# Fitting an antibody to urease subunit gamma

This site on urease subunit gamma mixes acidic, basic and greasy side chains across helices and loops. A binder has to displace water from that surface and compensate the polar groups it buries.

Target sequence: MQLTPREVEKLMVYTLADVALKRKQRGVKLNYPEAVSIITVTAMEGARDGKTVEEVMNEARSVLTRDDVMDGVVELIPNVQVEAIFTDGSRLVTVHDPIQ

Starting antibody Fv: VH: EVQLVQSGAEVKKPGSSVKVSCKASGGTFRDYDISWVRQAPGQGLEWMGGIDLDSGKTNYAQKFQGRVTITADESTSTAYMELSSLRSEDTAVYYCARKNKKKRRYGNGFDSWGQGTLVTVSS VL: NFMLTQPHSVSESPGKTVTISCTRSSGRIVFHNYYWYQQRPGSAPTTVIYRNLNRASGVPDRFSGSIDSSSNSASLTISGLKTEDEADYYCQSYDNPLKQTVFGGGTKLTVL

Predicted complex (target, then binder):
């Protein structure tokens, strides 16, 4: 089976998000890639669910708090850019200040 | 071990105010948030608002915005909730509850509760 | 923002198992944390379950928490029911953007 670089990237993000969600549930503080993966997957899945760009952005901002991540991680994520597939096509969604 | 001890029951007339205290013993005061939660007779828990004890920043449920004021005094390790313009439907038990911001075991859940303060509003 | 919906009451016999549901109205259950509180008559609430799965100190292992993506709900399960488990149970989550605590409506557990 041969995957494109973009397909490999998506697989890695979904896999990391699954691991990160389990860690979050146990109370483990998340590192930078774990936090980004959860935000990214939330946005990608919201778009596939048929939500609007606004709904997707709002949901992606709702999934992590500052207390869920390691010290310094919030400052490393001023935004997350996600290519997401909506019902009317692909769009680049920028989630600003995703961790409050 | 942290204990939250609240002030005693109060009887108030409509239109007046009540101020309930919540003294925290044990632990470091600034490590916590204090929330106020009320429960009318036979009803569920209703979050009113809270205060970050390190920054002093408050946050209120929209239903209580303008009538509730939450404050704290670090020197006495005490948080306060004042509810103004009391009505009969404000008759309830008022609880303080604590979240640990520094030790994240409980996250955004409460790790301890005060004993409750009955406030009765009647003519 | 969102609501958490619980059944108003549940009942079961001593020694049996009961499950109390807590359904989230919007947003996906798996992306958030859920908490369970027990309130016996005349008493303050006490924490039973924190962050979905974890028992608070002193809580018997017959209490367990879970989440289920298909029903978009969190659940508290009590096995080996005892008469002392008769209480009101509340689920709770947190609205991150509003920085506000959200409670479910509560469930009265009767042990007959």
């Amino acid at each position: 089976m041969q995957l494109t670089p973009r397909e490999v990237e998506k697989l890695m993000v979904y896999t990391l998000a699954d691991v990160a969600l389990k860690r979050k549930q146990r109370g483990v503080k998340l590192n930078y890639p774990e936090a980004v993966s959860i935000i990214t997957v939330t946005a990608m899945e919201g778009a596939r669910d048929g939500k609007t760009v606004e709904e997707v952005m709002n949901e992606a901002r709702s999934v992590l708090t500052r207390d869920d991540v390691m010290d310094g991680v919030v400052e490393l994520i001023p935004n997350v850019q996600v290519e997401a597939i909506f019902t009317d096509g692909s769009r680049l969604v920028t989630v600003h200040d995703p961790i409050q | 071990e942290v204990q939250l001890v609240q002030s005693g029951a109060e009887v108030k007339k409509p239109g007046s105010s009540v101020k309930v205290s919540c003294k925290a013993s044990g632990g470091t005061f600034r490590d916590y948030d204090i929330s106020w939660v009320r429960q009318a007779p036979g009803q569920g828990l209703e979050w009113m608002g809270g205060i970050d004890l390190d920054s002093g920043k408050t946050n209120y449920a929209q239903k209580f915005q303008g009538r509730v004021t939450i404050t704290a005094d670090e020197s006495t390790s005490t948080a306060y909730m004042e509810l103004s313009s009391l009505r009969s439907e404000d008759t309830a038990v008022y609880y303080c509850a604590r979240k640990n911001k520094k030790k994240r075991r409980y996250g955004n859940g409460f790790d301890s509760w005060g004993q409750g303060t009955l406030v009765t509003v009647s003519s | 923002n969102f609501m958490l919906t619980q059944p108003h009451s549940v009942s079961e016999s001593p020694g049996k198992t009961v499950t109390i549901s807590c359904t989230r109205s919007s947003g996906r259950i798996v992306f958030h944390n859920y908490y369970w509180y027990q309130q016996r008559p005349g008493s303050a609430p006490t924490t039973v379950i924190y962050r979905n799965l974890n028992r608070a100190s002193g809580v018997p292992d017959r209490f367990s928490g879970s989440i289920d993506s298909s029903s978009n709900s969190a659940s508290l399960t009590i096995s080996g029911l005892k008469t002392e488990d008769e209480a009101d149970y509340y689920c709770q989550s947190y609205d991150n953007p509003l920085k506000q605590t959200v409670f479910g409506g509560g469930t009265k557990l009767t042990v007959l």

Binder residues carry H: or L: for the heavy or light chain, and target residues have no prefix. Numbering is sequential along each chain rather than following an antibody scheme. All structures and binding outcomes here are computed, and none has been tested experimentally.

## 1. H:p.Lys101Arg

Problem: The starting design has no reliable pose, so the contacts of H:Lys101 in CDR-H3 are unknown. Is H:p.Lys101Arg bad news for binding?

Solution: No, the prediction is neutral. The positive charge remains, the pose stays uncertain, and lysine is kept.

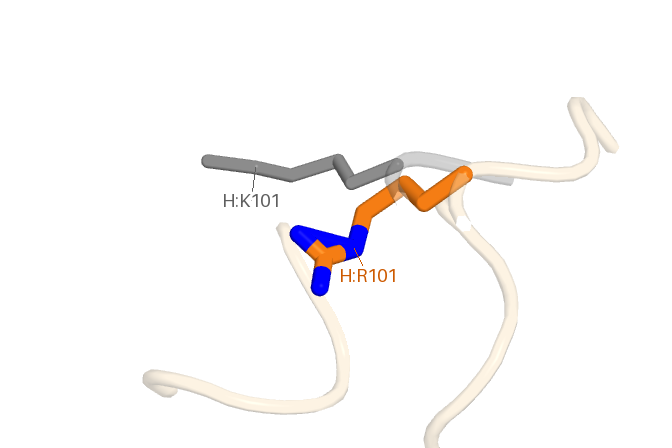
H:p.Lys101Arg, with the old side chain gray and the new one orange; target residues, otherwise blue, are too distant to draw. Only one of the repeated predictions is pictured each time, with dashes for its possible hydrogen bonds; the text goes by what most predictions agree on, which may be fewer bonds.

## 2. L:p.Arg51Asp

Problem: L:Arg51 in CDR-L2 has no established partner. Does the L:p.Arg51Asp variant retain less affinity than the best design so far?

Solution: Yes, it is predicted to retain less, and is dropped. Reversing the charge may be responsible, but no dependable pose confirms that.

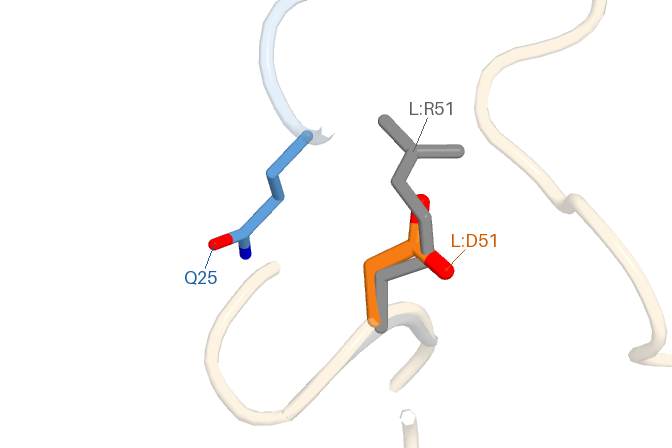
L:p.Arg51Asp near Gln25, with the old binder laid onto the new pose.

## 3. L:p.Asn54Ser

Problem: L:Asn54, also in CDR-L2, cannot be placed on the target either. After L:p.Asn54Ser, does the antibody bind more or less avidly?

Solution: Less avidly, the prediction suggests, so asparagine stays. The unresolved pose leaves the cost of this shorter side chain unexplained.

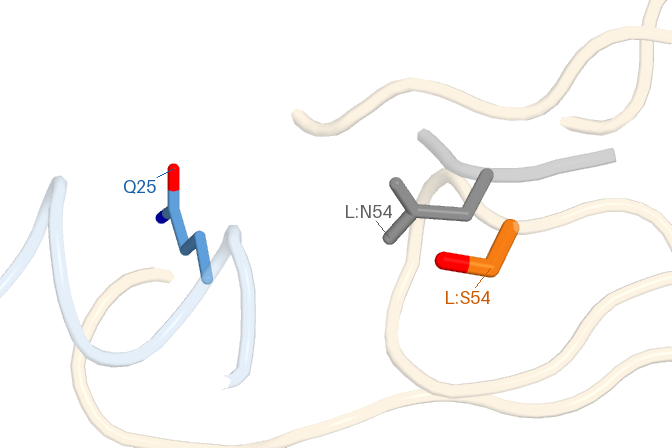
L:p.Asn54Ser near Gln25.

## 4. L:p.Phe31Trp

Problem: L:Phe31 is a CDR-L1 aromatic with undetermined contacts. Does L:p.Phe31Trp improve binding?

Solution: No, it is computed to be roughly neutral. Tryptophan does settle against Leu21, Ile38, Val41, Thr42 and Val63, and its backbone hydrogen-bonds to Lys24. This largely nonpolar patch seems to accept a big ring, but without a clear gain, phenylalanine stays.

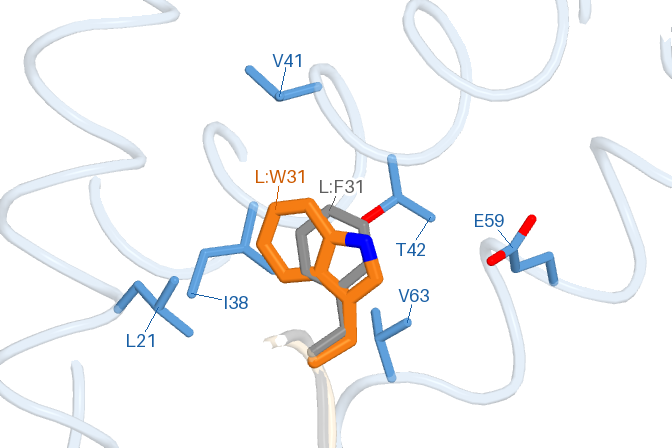
L:p.Phe31Trp among Leu21, Ile38, Val41, Thr42 and Val63.

## 5. L:p.Gly27Glu

Problem: L:Gly27 in CDR-L1 has no known contacts. Does L:p.Gly27Glu improve or worsen binding?

Solution: It worsens predicted binding and is discarded. The loop may need glycine's flexibility, though the pose is too uncertain to tell.

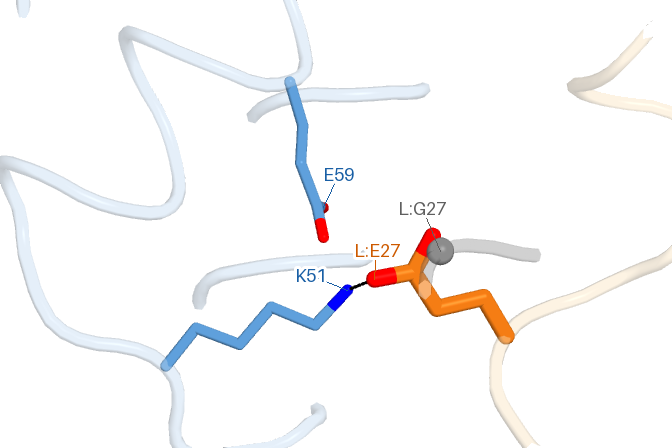
L:p.Gly27Glu with Lys51 and Glu59.

## 6. H:p.Arg104Ile

Problem: Where H:Arg104 of CDR-H3 meets the target is unclear. What happens when the binder carries H:p.Arg104Ile?

Solution: Binding is expected to stay level. Trading a charge for a branched hydrocarbon yields no trustworthy pose, and arginine remains.

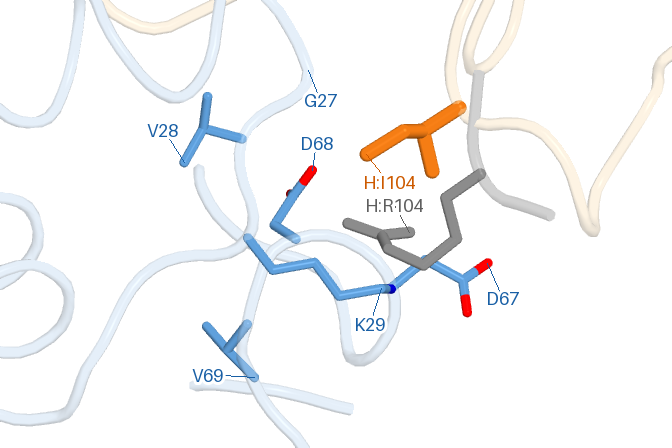
H:p.Arg104Ile with Gly27, Lys29, Asp67 and Asp68.

## 7. L:p.Arg28Ser

Problem: L:Arg28 in CDR-L1 also lacks assigned partners. Is L:p.Arg28Ser bad news for binding?

Solution: Yes, predicted binding suffers, so arginine stays. No firm pose emerges, but serine may be too short to reach the target.

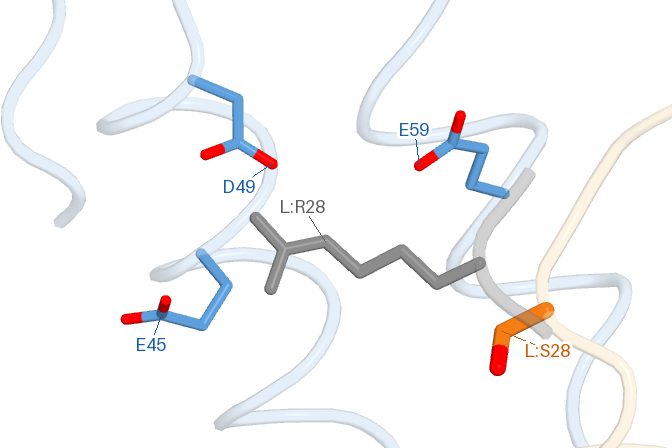
L:p.Arg28Ser with Glu45, Asp49 and Glu59.

## 8. L:p.Asn96Met

Problem: The contacts of L:Asn96 in CDR-L3 are unsettled. Does the L:p.Asn96Met variant retain less affinity than the best design so far?

Solution: Yes, its computed affinity is lower, and it is set aside. Methionine replaces an amide with a flexible nonpolar chain, but there are no reliable contacts to explain the loss.

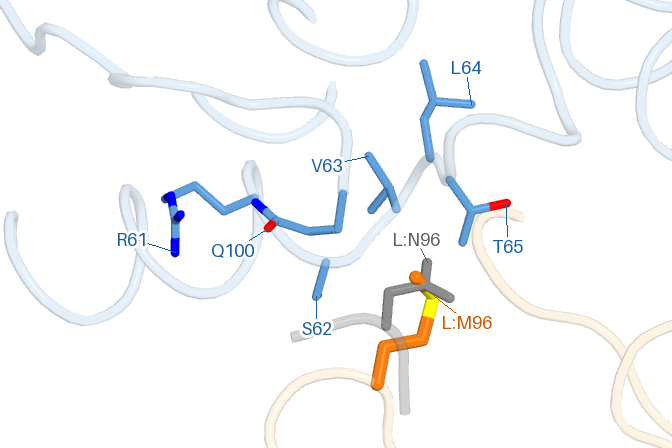
L:p.Asn96Met with Ser62, Val63, Leu64 and Thr65.

## 9. L:p.Asn33Asp

Problem: L:Asn33 in CDR-L1 has no defined partner. After L:p.Asn33Asp, does the antibody bind more or less avidly?

Solution: Far more avidly, by prediction, making this the best design so far. The pose is now well defined, with L:Asp33 forming a salt bridge to Lys24. Aspartate is nearly the same shape as asparagine, so the new charge probably anchors the loop.

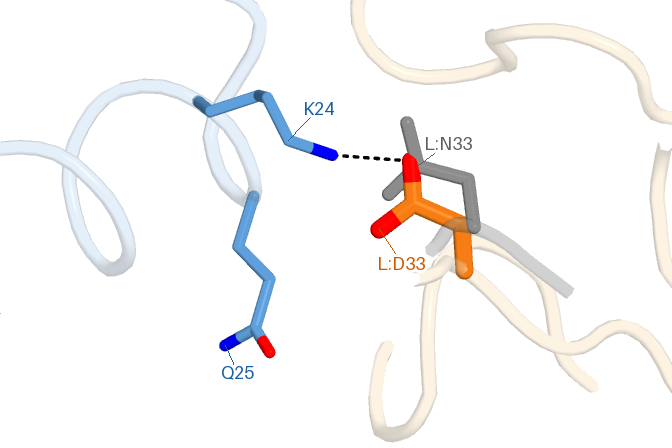
L:p.Asn33Asp with Lys24 and Gln25.

## 10. L:p.Arg28Tyr

Problem: L:Arg28 now lies against Glu45, forms salt bridges with Glu45 and Asp49, and hydrogen-bonds through its backbone to Glu59. Does L:p.Arg28Tyr improve binding?

Solution: No, the modelled effect is roughly neutral, and arginine is kept. Tyrosine rests on Glu45, Gly46 and Asp49, hydrogen-bonding to Asp49, Lys51 and the Glu45 backbone. These contacts plausibly offset the lost salt bridges, which serine may lack the reach to do.

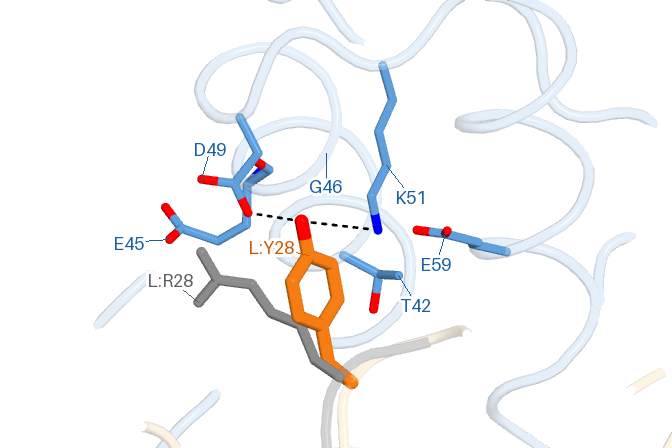
L:p.Arg28Tyr with Glu45, Gly46, Asp49 and Lys51.

## 11. L:p.Pro97Leu

Problem: L:Pro97 in CDR-L3 rests against Ser62. Does L:p.Pro97Leu improve or worsen binding?

Solution: It improves predicted binding and is carried forward. Leucine reaches Arg61 and Gln100 as well as Ser62, while L:Lys99 gains a hydrogen bond to the Gln100 backbone. Broader packing and a less constrained loop may both help.

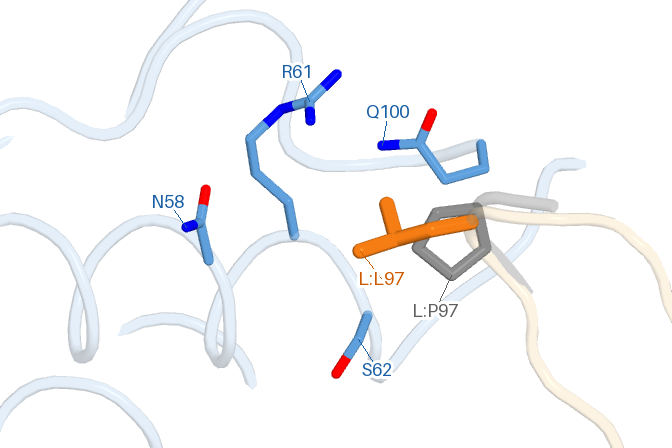
L:p.Pro97Leu with Asn58, Arg61, Ser62 and Gln100.

## 12. L:p.Leu53Ile

Problem: L:Leu53 in CDR-L2 leans on Gln25. What happens when the binder carries L:p.Leu53Ile?

Solution: Binding is expected to improve, and the substitution is kept. Isoleucine still meets Gln25, and L:Asn54 gains a hydrogen bond to that residue's backbone. Meanwhile, H:Arg104 loses its hydrogen bond to the Gly27 backbone, and L:Asp33 approaches the like-charged Asp68. Branching nearer the main chain may reseat the loop well enough to outweigh those costs.

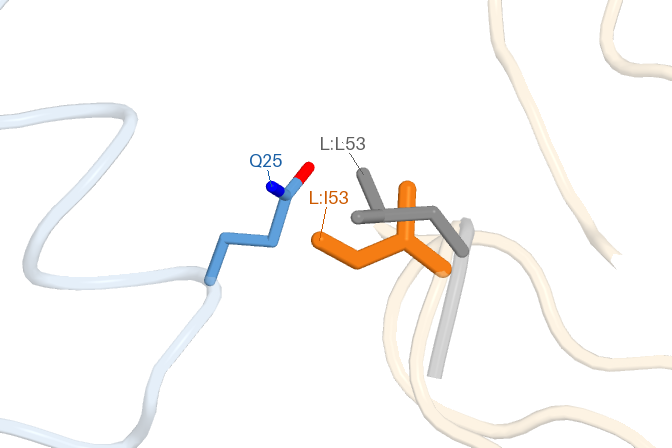
L:p.Leu53Ile beside Gln25.

## 13. L:p.Asn52Tyr

Problem: Neighbouring L:Asn52 both presses against Gln25 and hydrogen-bonds to it. Is L:p.Asn52Tyr bad news for binding?

Solution: Yes, predicted binding suffers badly, so asparagine stays. Tyrosine touches Gln25 but loses the hydrogen bond, suggesting that a compact amide fits better. L:Arg28 regains its backbone bond to Glu59 and L:Asp33 moves away from Asp68, apparently without compensating.

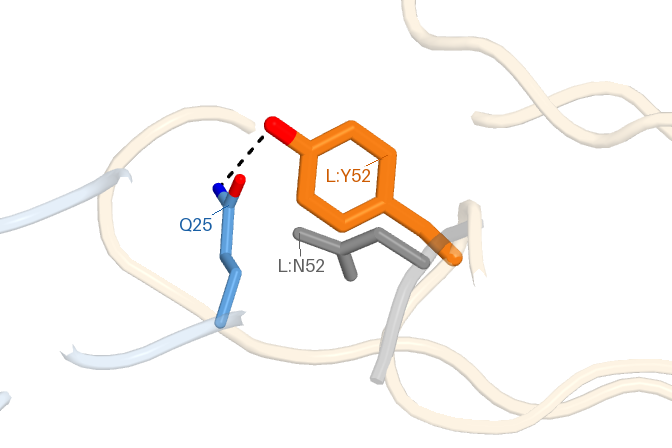
L:p.Asn52Tyr beside Gln25.

## 14. L:p.Tyr94Arg

Problem: L:Tyr94 in CDR-L3 makes no consistent target contact. Does the L:p.Tyr94Arg variant retain less affinity than the best design so far?

Solution: No, it is predicted to hold more, and takes the lead. Arginine only grazes Thr65, which hardly explains the gain. The effect may be indirect: L:Phe31 now reaches Glu45 and L:Asp33 is no longer near Asp68, although L:His32 eases off Ser62 and Val63.

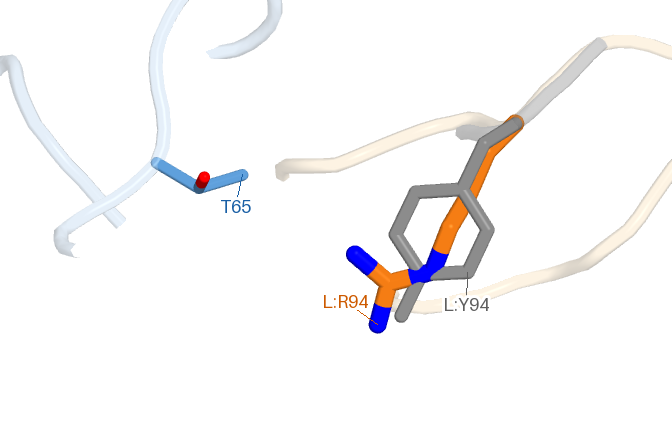
L:p.Tyr94Arg near Thr65.

## 15. L:p.Asn96Leu

Problem: L:Asn96 now sits against Ser62 and Thr65 and hydrogen-bonds to the Ser62 backbone. After L:p.Asn96Leu, does the antibody bind more or less avidly?

Solution: Apparently neither; modelled binding looks unchanged, and asparagine remains. Leucine covers Ser62, Val63, Leu64 and Thr65, perhaps trading the hydrogen bond for packing. Methionine fared worse in the starting design, so greasiness alone seems to offer no advantage.

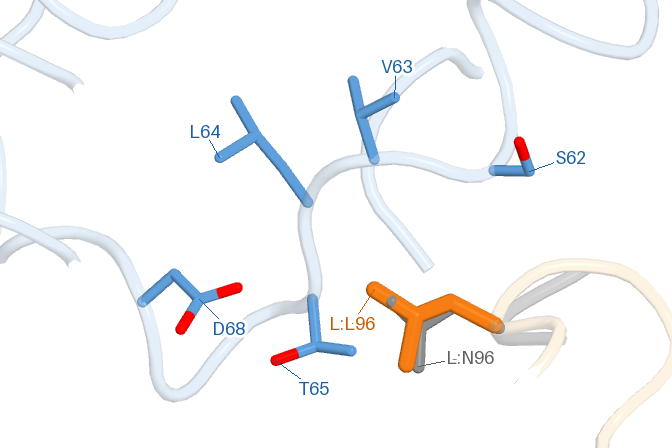
L:p.Asn96Leu with Ser62, Val63, Leu64 and Thr65.

## 16. L:p.Val30Arg

Problem: L:Val30 in CDR-L1 just brushes Leu21. Does L:p.Val30Arg improve binding?

Solution: No, the prediction is about even, and valine stays. Arginine forms a salt bridge with Asp18, but L:Arg28 loses its packing against Glu45. The two changes may cancel.

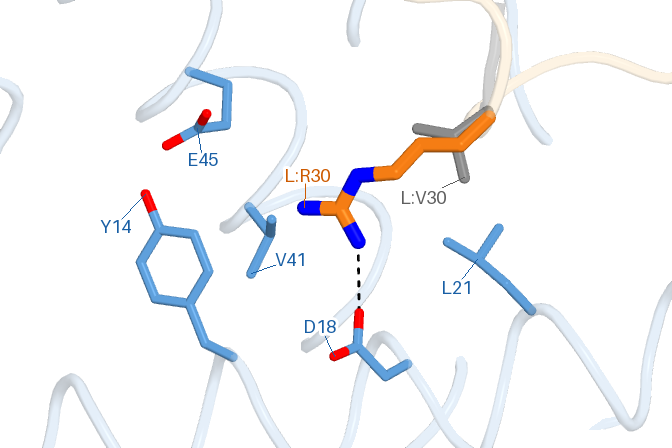
L:p.Val30Arg with Asp18, Leu21 and Glu45.

## 17. L:p.Phe31Gln

Problem: L:Phe31 now nestles among Leu21, Val41, Thr42 and Glu45. Does L:p.Phe31Gln improve or worsen binding?

Solution: It greatly worsens computed binding and is rejected. Glutamine hydrogen-bonds to Thr42 and touches Thr42 and Val63, but leaves Leu21, Val41 and Glu45. L:His32 settles back onto Ser62 and Val63, and L:Asp33 nears Asp68 again. Since tryptophan was tolerated earlier, the likely problem is losing a large hydrophobic ring.

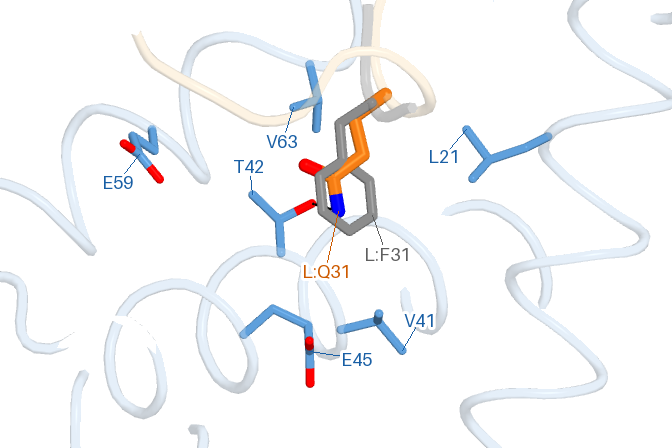
L:p.Phe31Gln with Leu21, Val41, Thr42, Glu45 and Val63.

## 18. L:p.His32Leu

Problem: L:His32 in CDR-L1 only skims Glu59, Ser62 and Val63. What happens when the binder carries L:p.His32Leu?

Solution: Binding is expected to deteriorate sharply, so histidine stays. Leucine lies against Val63, while L:Phe31 shifts from Thr42 and Glu45 toward Ala17 and Ile38, its backbone bonding to Lys24. L:Arg28 loses its Glu45 salt bridge. Histidine may therefore matter mainly by positioning its neighbours.

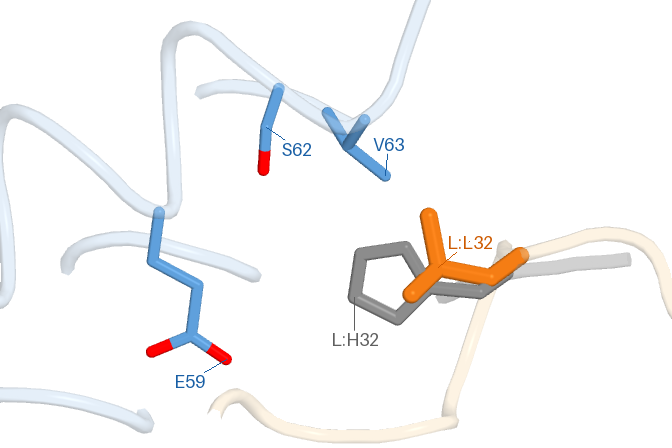
L:p.His32Leu with Glu59, Ser62 and Val63.

## What this target wants

The best design overall is variant 14, carrying L:p.Asn33Asp + L:p.Leu53Ile + L:p.Tyr94Arg + L:p.Pro97Leu. It is predicted to bind far better than the start, through a well-defined interface.

Final sequence: VH: EVQLVQSGAEVKKPGSSVKVSCKASGGTFRDYDISWVRQAPGQGLEWMGGIDLDSGKTNYAQKFQGRVTITADESTSTAYMELSSLRSEDTAVYYCARKNKKKRRYGNGFDSWGQGTLVTVSS VL: NFMLTQPHSVSESPGKTVTISCTRSSGRIVFHDYYWYQQRPGSAPTTVIYRNINRASGVPDRFSGSIDSSSNSASLTISGLKTEDEADYYCQSRDNLLKQTVFGGGTKLTVL

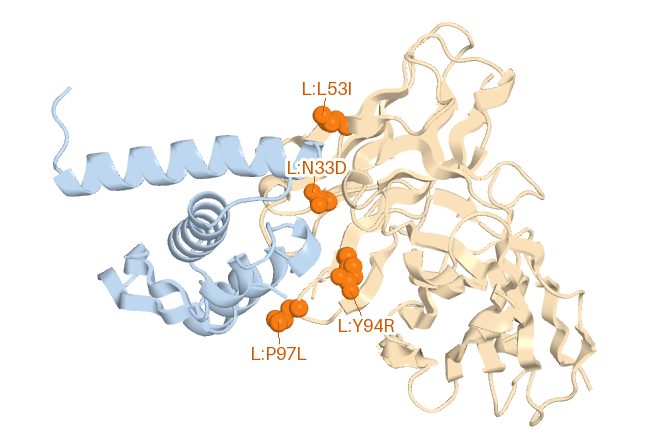
The final complex, with the target pale blue, the binder pale orange and side chains that differ from the start as orange spheres.

The predictions favor an interface carried by the light chain, with the heavy chain contributing H:Arg104 against Asp67, close to the like-charged Lys29. In CDR-L1, they favor an acid at L:33 for Lys24, an aromatic at L:31 for the patch around Leu21 and Val41, and a long, hydrogen-bonding side chain at L:28 for Glu45 and Asp49.

In CDR-L2, they favor L:Arg51, which pairs with Asp68 and bonds to the Lys24 backbone, and the amides of L:Asn52 and L:Asn54 flanking branched L:Ile53 around Gln25. In CDR-L3, they favor leucine at L:97 against Asn58, Arg61, Ser62 and Gln100, and arginine at L:94, while L:96 accepts asparagine or leucine.

The same predictions advise against reversing the charge at L:51, shortening L:28 or L:54 to serine, and placing glutamate at L:27 or methionine at L:96. The heaviest expected penalties come from a bulky ring at L:52, a polar amide at L:31, and leucine in place of L:His32, however slight that histidine's own contacts appear.